# Shaping a minibinder for the molybdopterin synthase sulfur carrier subunit

The starting design is a helical minibinder of 89 residues that rests its first two helices on a patch made mostly of loops. Its target is a bacterial molybdopterin synthase sulfur carrier subunit. All structures and binding outcomes here are computed predictions, with no experimental measurements behind them.

Target sequence: MASVWIPATMQHLTGGEAVVQAPGSTVRELVSRLDQTYPGLKAAIVQEDGRLKPGVAVAVDGYVTSLGLFQPIKEHSDVQFVPAIGGG

Starting design: SEEEAYRVIARDFKEFFLEAVEKGKERGAVNQLADLAKALSDEAFDRVLKYIGEEFGGEADAEALRKAFREEGAEKLFEILLEKVKRAQ

The two are predicted to dock like this:
């Protein structure tokens, strides 16, 4: 499972957990699985049209991805949802 | 590997596409095709299109998908893929 780092602004949705575990082969699948455990988390990350919300970026294994939700992830990847201040 | 990543992207796109069509959110699928093309190099996108063609059950379809996107954009690519889904039903 991937380790998912939840920004402080979203931790109210994970019951205060800063790091959670979730399965998935892409960021999109990961977010869908997270929302099953933590209702509301997908709505904080993803727009209705399936794109990342403005102001949200994703880093996988230390690198911010231009693929966004399509970004492939590995079984033990680190995934971070971060604010995309100024450009996102 | 790089090829495995492209296959994963193509499979994820197919799952998103089918859900989008089922829910009447076709604009989302078109937008995601455009986003993929923008986020990837031309060579990488061509490889992803190969695997998208394979996911939707096409031989040689990769070249048709590439041509459709280059000449007519993401909406034409979407129409081709939608037609394949309808034929499979």
């Amino acid at each position: 499972m991937a380790s998912v780092w939840i920004p402080a602004t979203m931790q109210h949705l994970t019951g205060g957990e800063a790091v959670v575990q979730a399965p998935g082969s892409t960021v999109r699948e990961l977010v869908s699985r997270l929302d099953q455990t933590y209702p509301g988390l997908k709505a904080a990350i993803v727009q209705e049209d399936g794109r990342l919300k403005p102001g949200v970026a994703v880093a996988v294994d230390g690198y911010v991805t231009s693929l966004g939700l399509f970004q492939p992830i590995k079984e033990h990847s680190d995934v971070q949802f971060v604010p995309a201040i100024g450009g996102g | 590997s790089e090829e495995e990543a492209y296959r994963v992207i193509a499979r994820d796109f197919k799952e998103f596409f089918l859900e989008a069509v089922e829910k009447g959110k076709e604009r989302g699928a078109v937008n995601q095709l455009a986003d993929l093309a923008k986020a990837l190099s031309d060579e990488a996108f061509d490889r992803v299109l190969k695997y998208i063609g394979e996911e939707f059950g096409g031989e040689a379809d990769a070249e048709a998908l590439r041509k459709a996107f280059r000449e007519e954009g993401a909406e034409k690519l979407f129409e081709i893929l939608l037609e394949k889904v309808k034929r499979a039903q």

The binder's Phe13, Gln32 and Leu36 gather around target Phe70. Along helix 1, binder Ile9 meets target Pro72, Asp12 engages target Thr26 and Arg28, and Phe16 lies against target Arg28 and Gly50. On helix 2, binder Asn31 and Asp35 face target Arg51, while the binder's Ala39 and Leu40 cover target Leu67.

Each variant is built on the current lead, the best design so far, and compared with it.

## The periphery and the hydrophobic patch

Will the target be bound less tightly after Gly57Ala?

Prediction: No, about equally tightly. Position 57 lies in a binder loop and has no lasting contact with the target as either glycine or alanine. The starting design remains the lead.

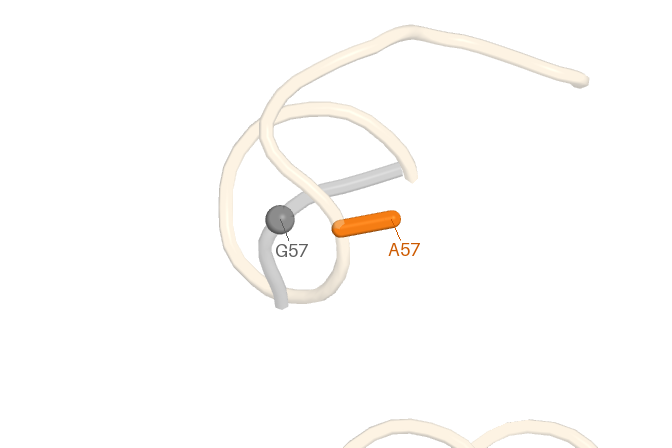
Gly57Ala, with no target residue near enough to draw; close-ups show the old side chain in gray, the new one in orange and target residues in blue. Throughout, dashed lines are the polar contacts of just the one model drawn; the description keeps to bonds found in a majority of the models.

Does Ala5Leu bring about stronger binding than that of the current lead?

Prediction: No; binding roughly matches the lead's. Alanine in helix 1 only grazes target Pro72, whereas leucine reaches far enough to rest on its ring. Extra nonpolar contact at this edge seems to add little, and the change is not kept.

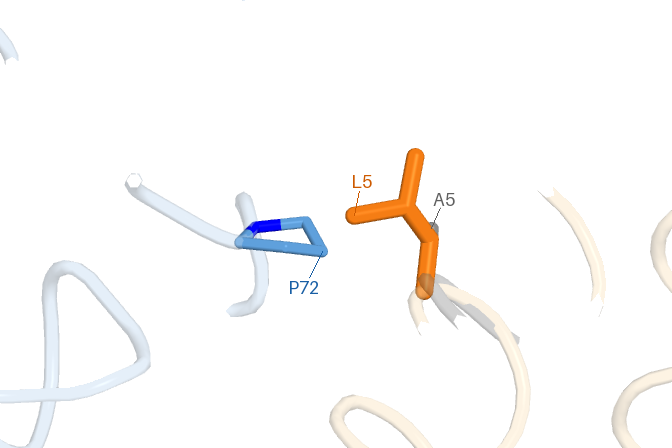
Ala5Leu beside target Pro72.

Is Leu36Asn a neutral change as far as binding goes?

Prediction: No, it's detrimental. The binder's Leu36, in helix 2, sits against target Phe70, and with asparagine the complex cannot be modelled reliably. A polar amide is probably a poor partner for an aromatic ring, since it gives up water without gaining good hydrogen bonds.

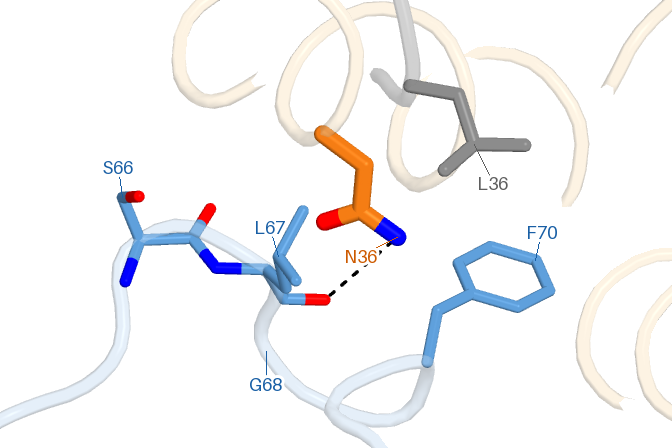
Leu36Asn with target Ser66, Leu67, Gly68 and Phe70.

Will the target be bound less tightly after Ile9Val?

Prediction: No, about equally tightly. Valine is one carbon smaller but still touches target Pro72. Elsewhere, binder Asp12 and Phe16 reach target Phe70 and binder Glu15 pairs with target Arg28, while binder Gln32 loses its hydrogen bond to the target's Gly50 backbone and binder Ala39 leaves target Leu67. These shifts may cancel out, and the lead is unchanged.

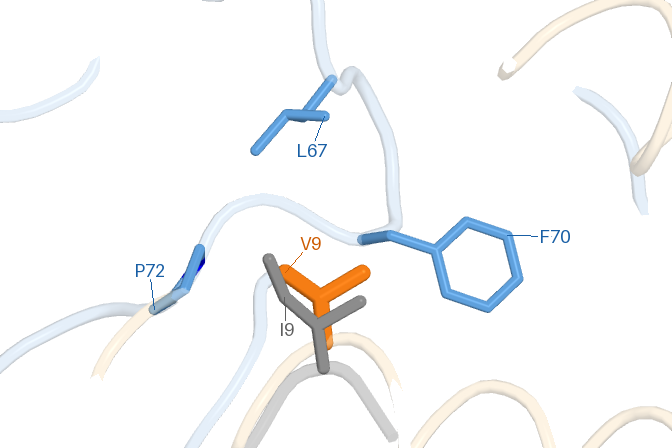
Ile9Val near target Leu67, Phe70 and Pro72.

## The target's arginines and its Leu67 loop

Does Asp12Tyr+Leu40Trp bring about stronger binding than that of the current lead?

Prediction: No, binding weakens. Binder Asp12 makes a hydrogen bond to target Thr26 and a salt bridge to target Arg28, while Leu40, in the loop after helix 2, covers target Leu67. The variant finds no dependable placement. Lost charge or added bulk could be responsible, and the two changes cannot be separated.

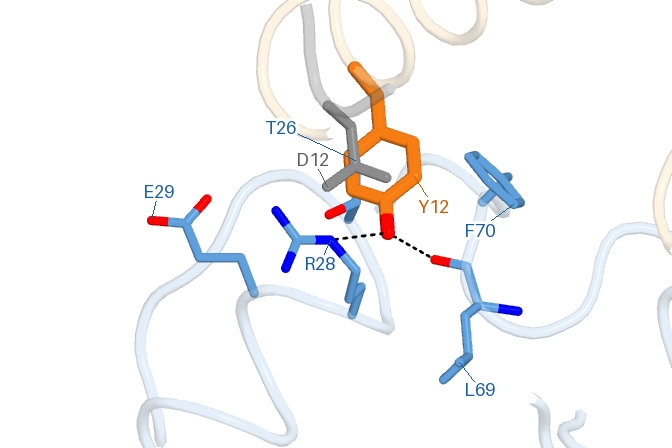
Asp12Tyr with target Thr26, Arg28, Glu29 and Phe70.

Is Phe16Glu+Leu40Tyr neutral as far as binding goes?

Prediction: No, it's detrimental. The pair replaces the ring lying on target Arg28 and Gly50 and the leucine on target Leu67, leaving the binding arrangement uncertain. Glutamate could in principle pair with arginine, but it lacks a flat packing surface. That may be the cost, though the tyrosine could also contribute.

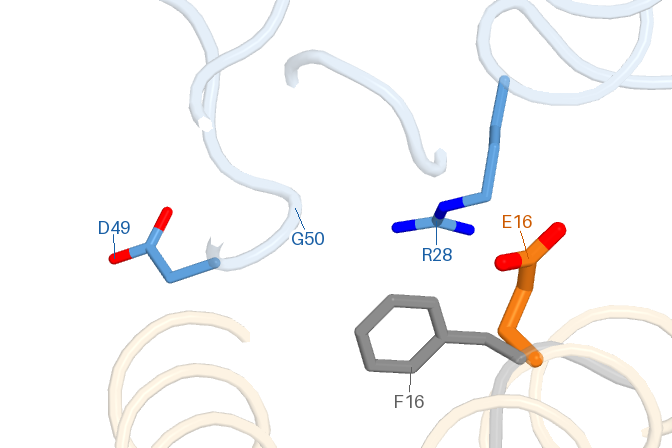
Phe16Glu, laid onto the earlier design's pose, with target Arg28, Asp49 and Gly50.

Will the target be bound less tightly after Asn31Thr?

Prediction: No, more tightly. Both asparagine and threonine lean on target Arg51 from helix 2, so the contacts do not explain the gain. The change is carried forward, and this variant becomes the current lead.

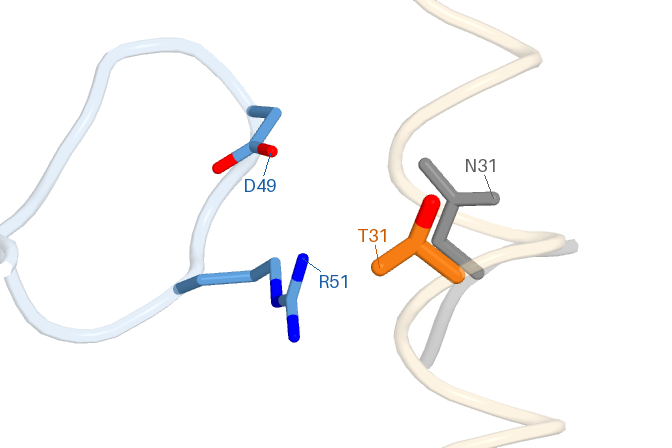
Asn31Thr beside target Asp49 and Arg51.

Does Ala39Thr+Leu40Glu bring about stronger binding than that of the new lead?

Prediction: No, binding weakens greatly. In the lead, binder Ala39 nestles against target Ser66 and Leu67, its backbone hydrogen-bonded to that serine, and binder Leu40 also covers the leucine. The variant has no trustworthy docked structure. A branched threonine may crowd this close approach, or a charged glutamate may suit the nonpolar surface poorly.

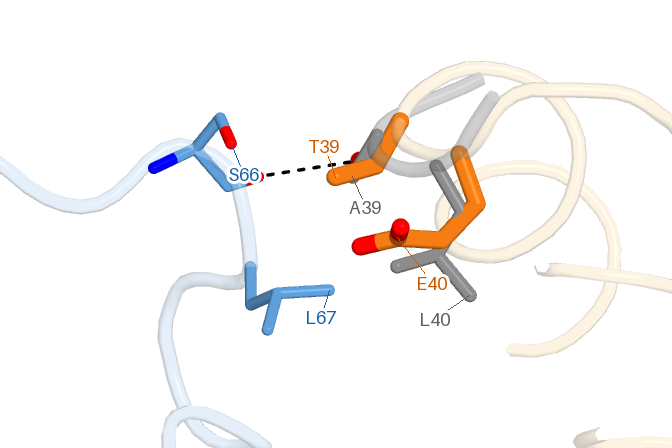
Ala39Thr+Leu40Glu with target Ser66 and Leu67.

Is Asp12Glu a neutral change as far as binding goes?

Prediction: No, it's highly beneficial. Glutamate keeps the hydrogen bond to target Thr26 and the salt bridge to target Arg28, and it also touches target Phe70. Binder Phe16 gains contact with target Arg51 and Phe70, and binder Glu19 forms a salt bridge with target Arg28.

The same charge on a longer arm probably lets helix 1 settle more favorably. That appears to outweigh a close approach to the target's negative Glu29 and a lost hydrogen bond from binder Gln32 to target Arg28. Asp12Glu joins Asn31Thr in the current lead.

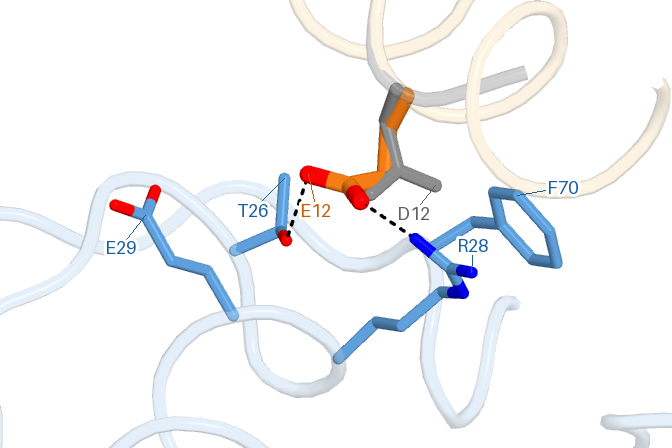
Asp12Glu among target Thr26, Arg28, Glu29 and Phe70.

## Around target Phe70 and behind the binding face

Will the target be bound less tightly after Phe16Trp?

Prediction: Yes, much less tightly. Binder Phe16 now fits among target Arg28, Gly50, Arg51 and Phe70, and tryptophan yields no reliable complex. The larger ring may be hard to accommodate with the rest of helix 1 as it stands.

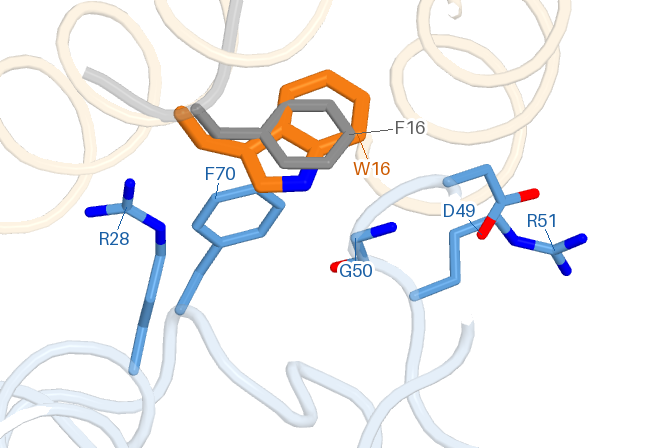
Phe16Trp with target Arg28, Asp49, Gly50, Arg51 and Phe70.

Does Phe45Ala bring about stronger binding than that of the current lead?

Prediction: No, binding weakens sharply. Neither residue at this helix 3 position has a steady hold on the target. Binder Glu15 gains a salt bridge to target Arg28 while binder Glu12 stops packing against it, which hardly explains so large a loss. The phenylalanine may instead brace the binder's own fold.

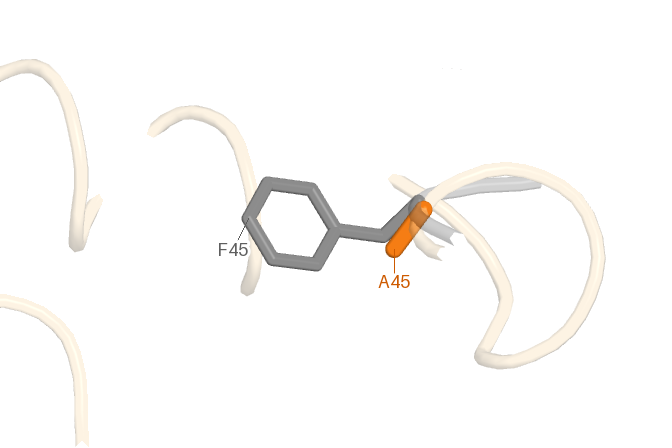
Phe45Ala, with no target residue close enough to be drawn.

Is Gln32Tyr a neutral change as far as binding goes?

Prediction: No, it's very detrimental. The glutamine in helix 2 lies against target Arg51 and Phe70, and with tyrosine the binder cannot be placed with confidence. Aromatic rings often suit such neighbors, but this space may need a slimmer, more flexible side chain.

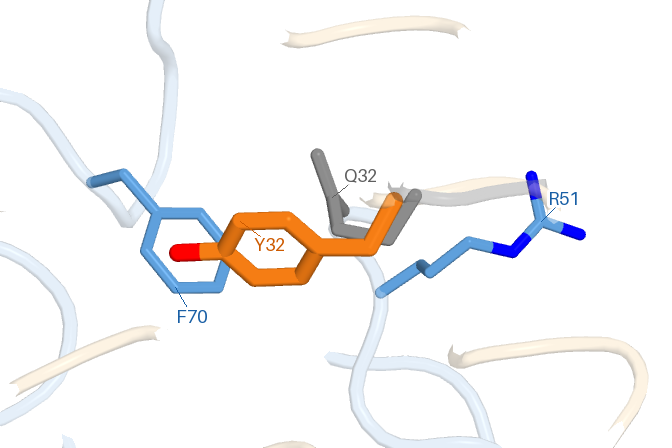
Gln32Tyr, laid onto the earlier design's pose, beside target Arg51 and Phe70.

## Along helix 1, from target Pro72 to Arg28

Will the target be bound less tightly after Ile9Trp+Glu15Tyr?

Prediction: Yes, far less tightly. Binder position 9 trades target Pro72 for Leu67 and Phe70, adding a hydrogen bond to that leucine's backbone, and binder Ala5 takes up the proline. Position 15 loses its faint contact with target Arg28. Meanwhile, binder Glu12 moves away from target Glu29 but gives up its hydrogen bond to target Thr26 and its packing against target Arg28. The bulky tryptophan may displace the helix, although neither change is tested alone.

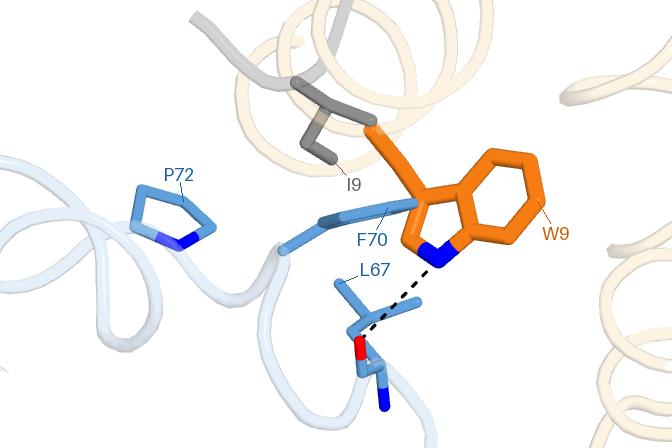
Ile9Trp with target Leu67, Phe70 and Pro72.

Does Phe16Asp bring about stronger binding than that of the current lead?

Prediction: No, binding is much weaker. The phenyl ring spans target Arg28, Gly50, Arg51 and Phe70, whereas aspartate gives no convincing bound structure. Even near arginines, a small negative side chain seems unable to replace broad aromatic packing.

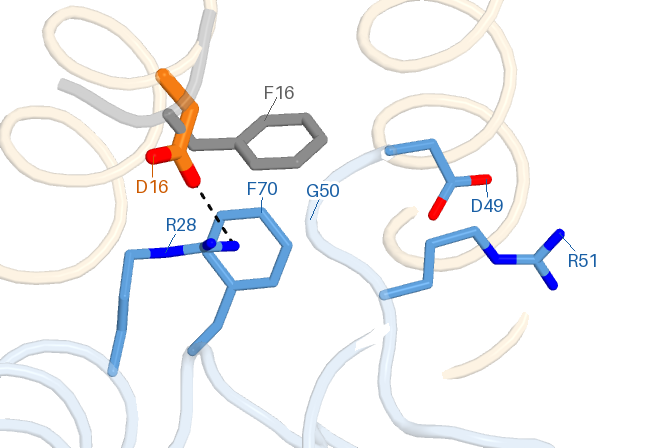
Phe16Asp among target Arg28, Asp49, Gly50, Arg51 and Phe70.

Is Ile9Ala+Phe16Trp neutral as far as binding goes?

Prediction: No, it's beneficial. Tryptophan keeps the phenylalanine's partners and adds a hydrogen bond to the backbone of target Gly50, something a phenyl ring cannot offer. Binder Ala9 sits against target Leu67 and Phe70, leaving target Pro72 to binder Ala5, and binder Leu40 reaches target Ser66. Binder Glu12 loses its hydrogen bond to target Thr26 but escapes target Glu29, and binder Glu19 drops a salt bridge to target Lys42.

Phe16Trp alone is predicted to be very harmful, so its effect depends on position 9. A small residue two turns away plausibly lets the helix shift to seat the larger ring. Both changes enter the current lead.

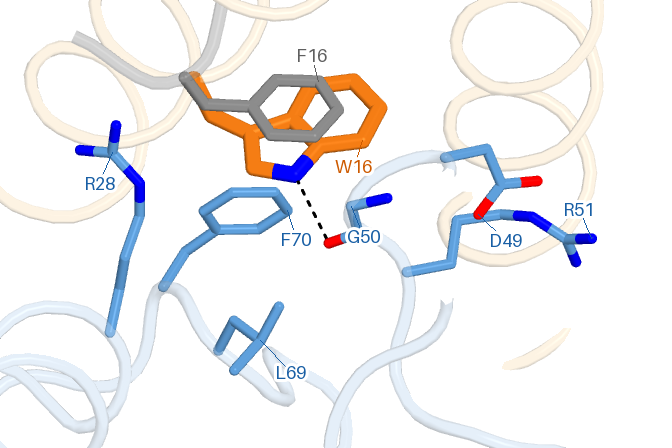
Phe16Trp with target Arg28, Gly50, Arg51, Leu69 and Phe70.

Will the target be bound less tightly after Trp16Leu+Glu19Trp?

Prediction: Yes, much less tightly. The pair removes both the ring that hydrogen-bonds to target Gly50 and a glutamate that pairs with target Arg28, and no clear binding mode emerges. Either loss could matter, as could the new bulk at binder position 19.

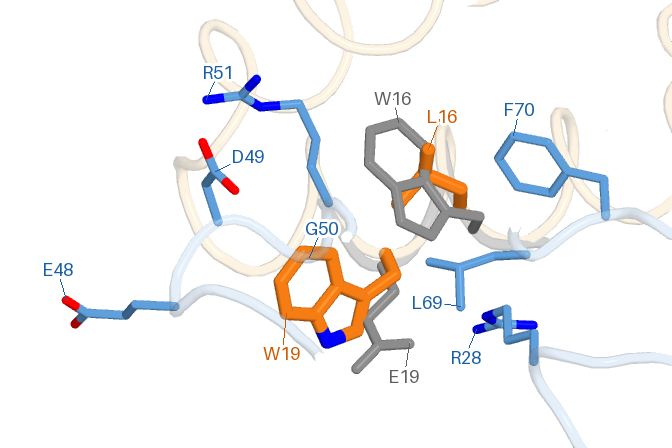
Trp16Leu+Glu19Trp, laid onto the earlier design's pose, with target Arg28, Glu48, Gly50, Arg51 and Phe70.

Does Ala5Val+Ala9Leu bring about stronger binding than that of the current lead?

Prediction: No, binding weakens greatly. Binder Ala5 rests on target Pro72 and binder Ala9 on target Leu67 and Phe70; enlarging both leaves the docking unresolved. This fits the idea that binder Trp16 needs a small residue at position 9, though the valine may share the blame.

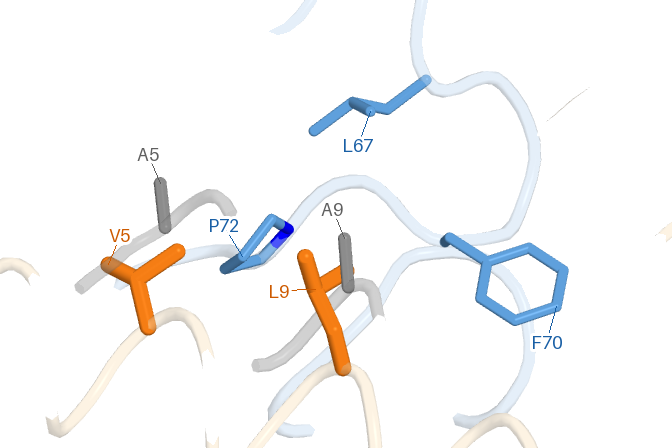
Ala5Val+Ala9Leu near target Leu67, Phe70 and Pro72.

Is Glu15Asp a neutral change as far as binding goes?

Prediction: Yes, essentially neutral. Either acid only brushes target Arg28, so side-chain length seems to matter little here. The lead keeps its glutamate.

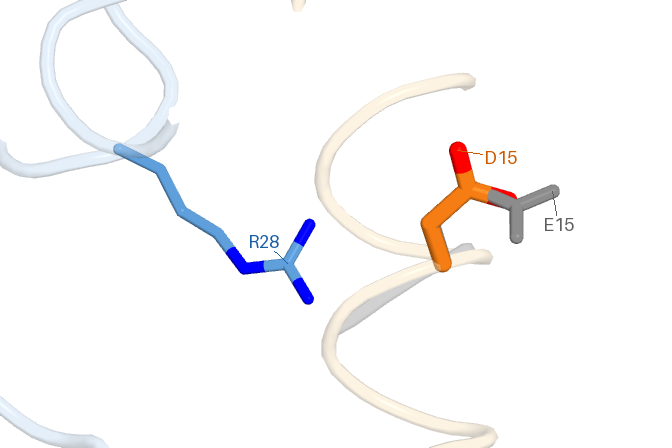
Glu15Asp beside target Arg28.

Will the target be bound less tightly after Ala5Gly?

Prediction: No, about equally tightly. Removing the methyl group loosens contact with target Pro72, while binder Glu12 regains its hydrogen bond to target Thr26, perhaps in compensation. The change is not kept.

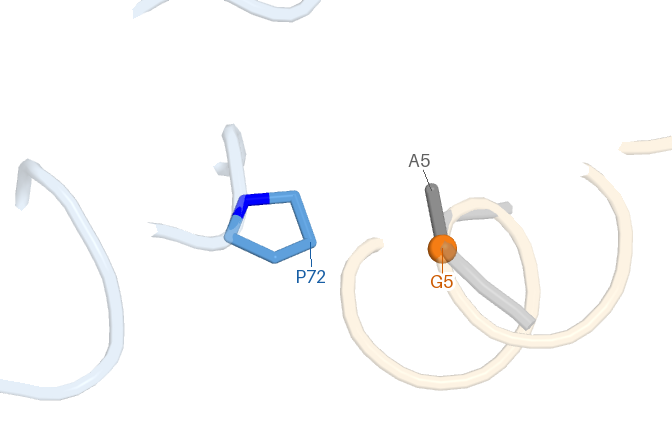
Ala5Gly beside target Pro72.

## The interface as a whole

The best design carries Ile9Ala+Asp12Glu+Phe16Trp+Asn31Thr. It is predicted to bind far better than the starting design, and its interface is modelled with confidence.

Final design: SEEEAYRVAAREFKEWFLEAVEKGKERGAVTQLADLAKALSDEAFDRVLKYIGEEFGGEADAEALRKAFREEGAEKLFEILLEKVKRAQ

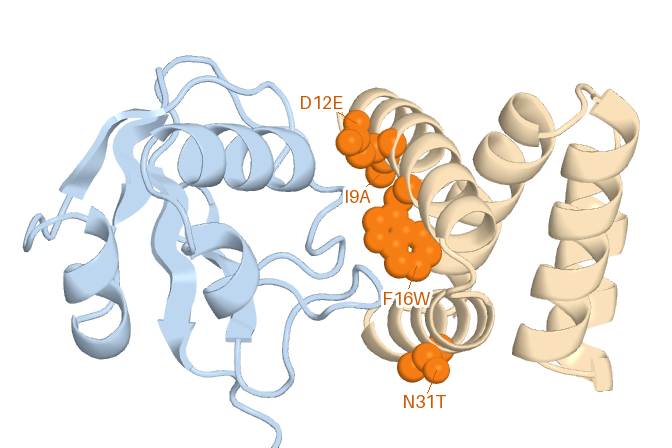
The final complex, with the target in pale blue, the binder in pale orange and side chains that differ from the start as orange spheres.

What does this target want from a binder?

The predictions favor nonpolar cover for target Phe70 and Leu67, supplied by the binder's Ala9, Phe13, Leu36 and Leu40. They favor an aromatic ring at binder position 16, between the target's arginines, with tryptophan preferred when alanine occupies position 9. Acidic side chains flank this center: binder Glu12 and Glu19 pair with target Arg28, and binder Asp35 with target Arg51. Glutamate does much better than aspartate at binder position 12, and threonine improves on asparagine at 31, while the single changes tried at 5, 15 and 57 make little difference.

Within the binder, the predictions argue against asparagine at 36, aspartate at 16, tyrosine at 32 and trimming Phe45 to alanine, even though it lies off the interface. Less certainly, because the changes come in pairs, they also discourage bulky or charged replacements for Leu40 and added bulk at position 9.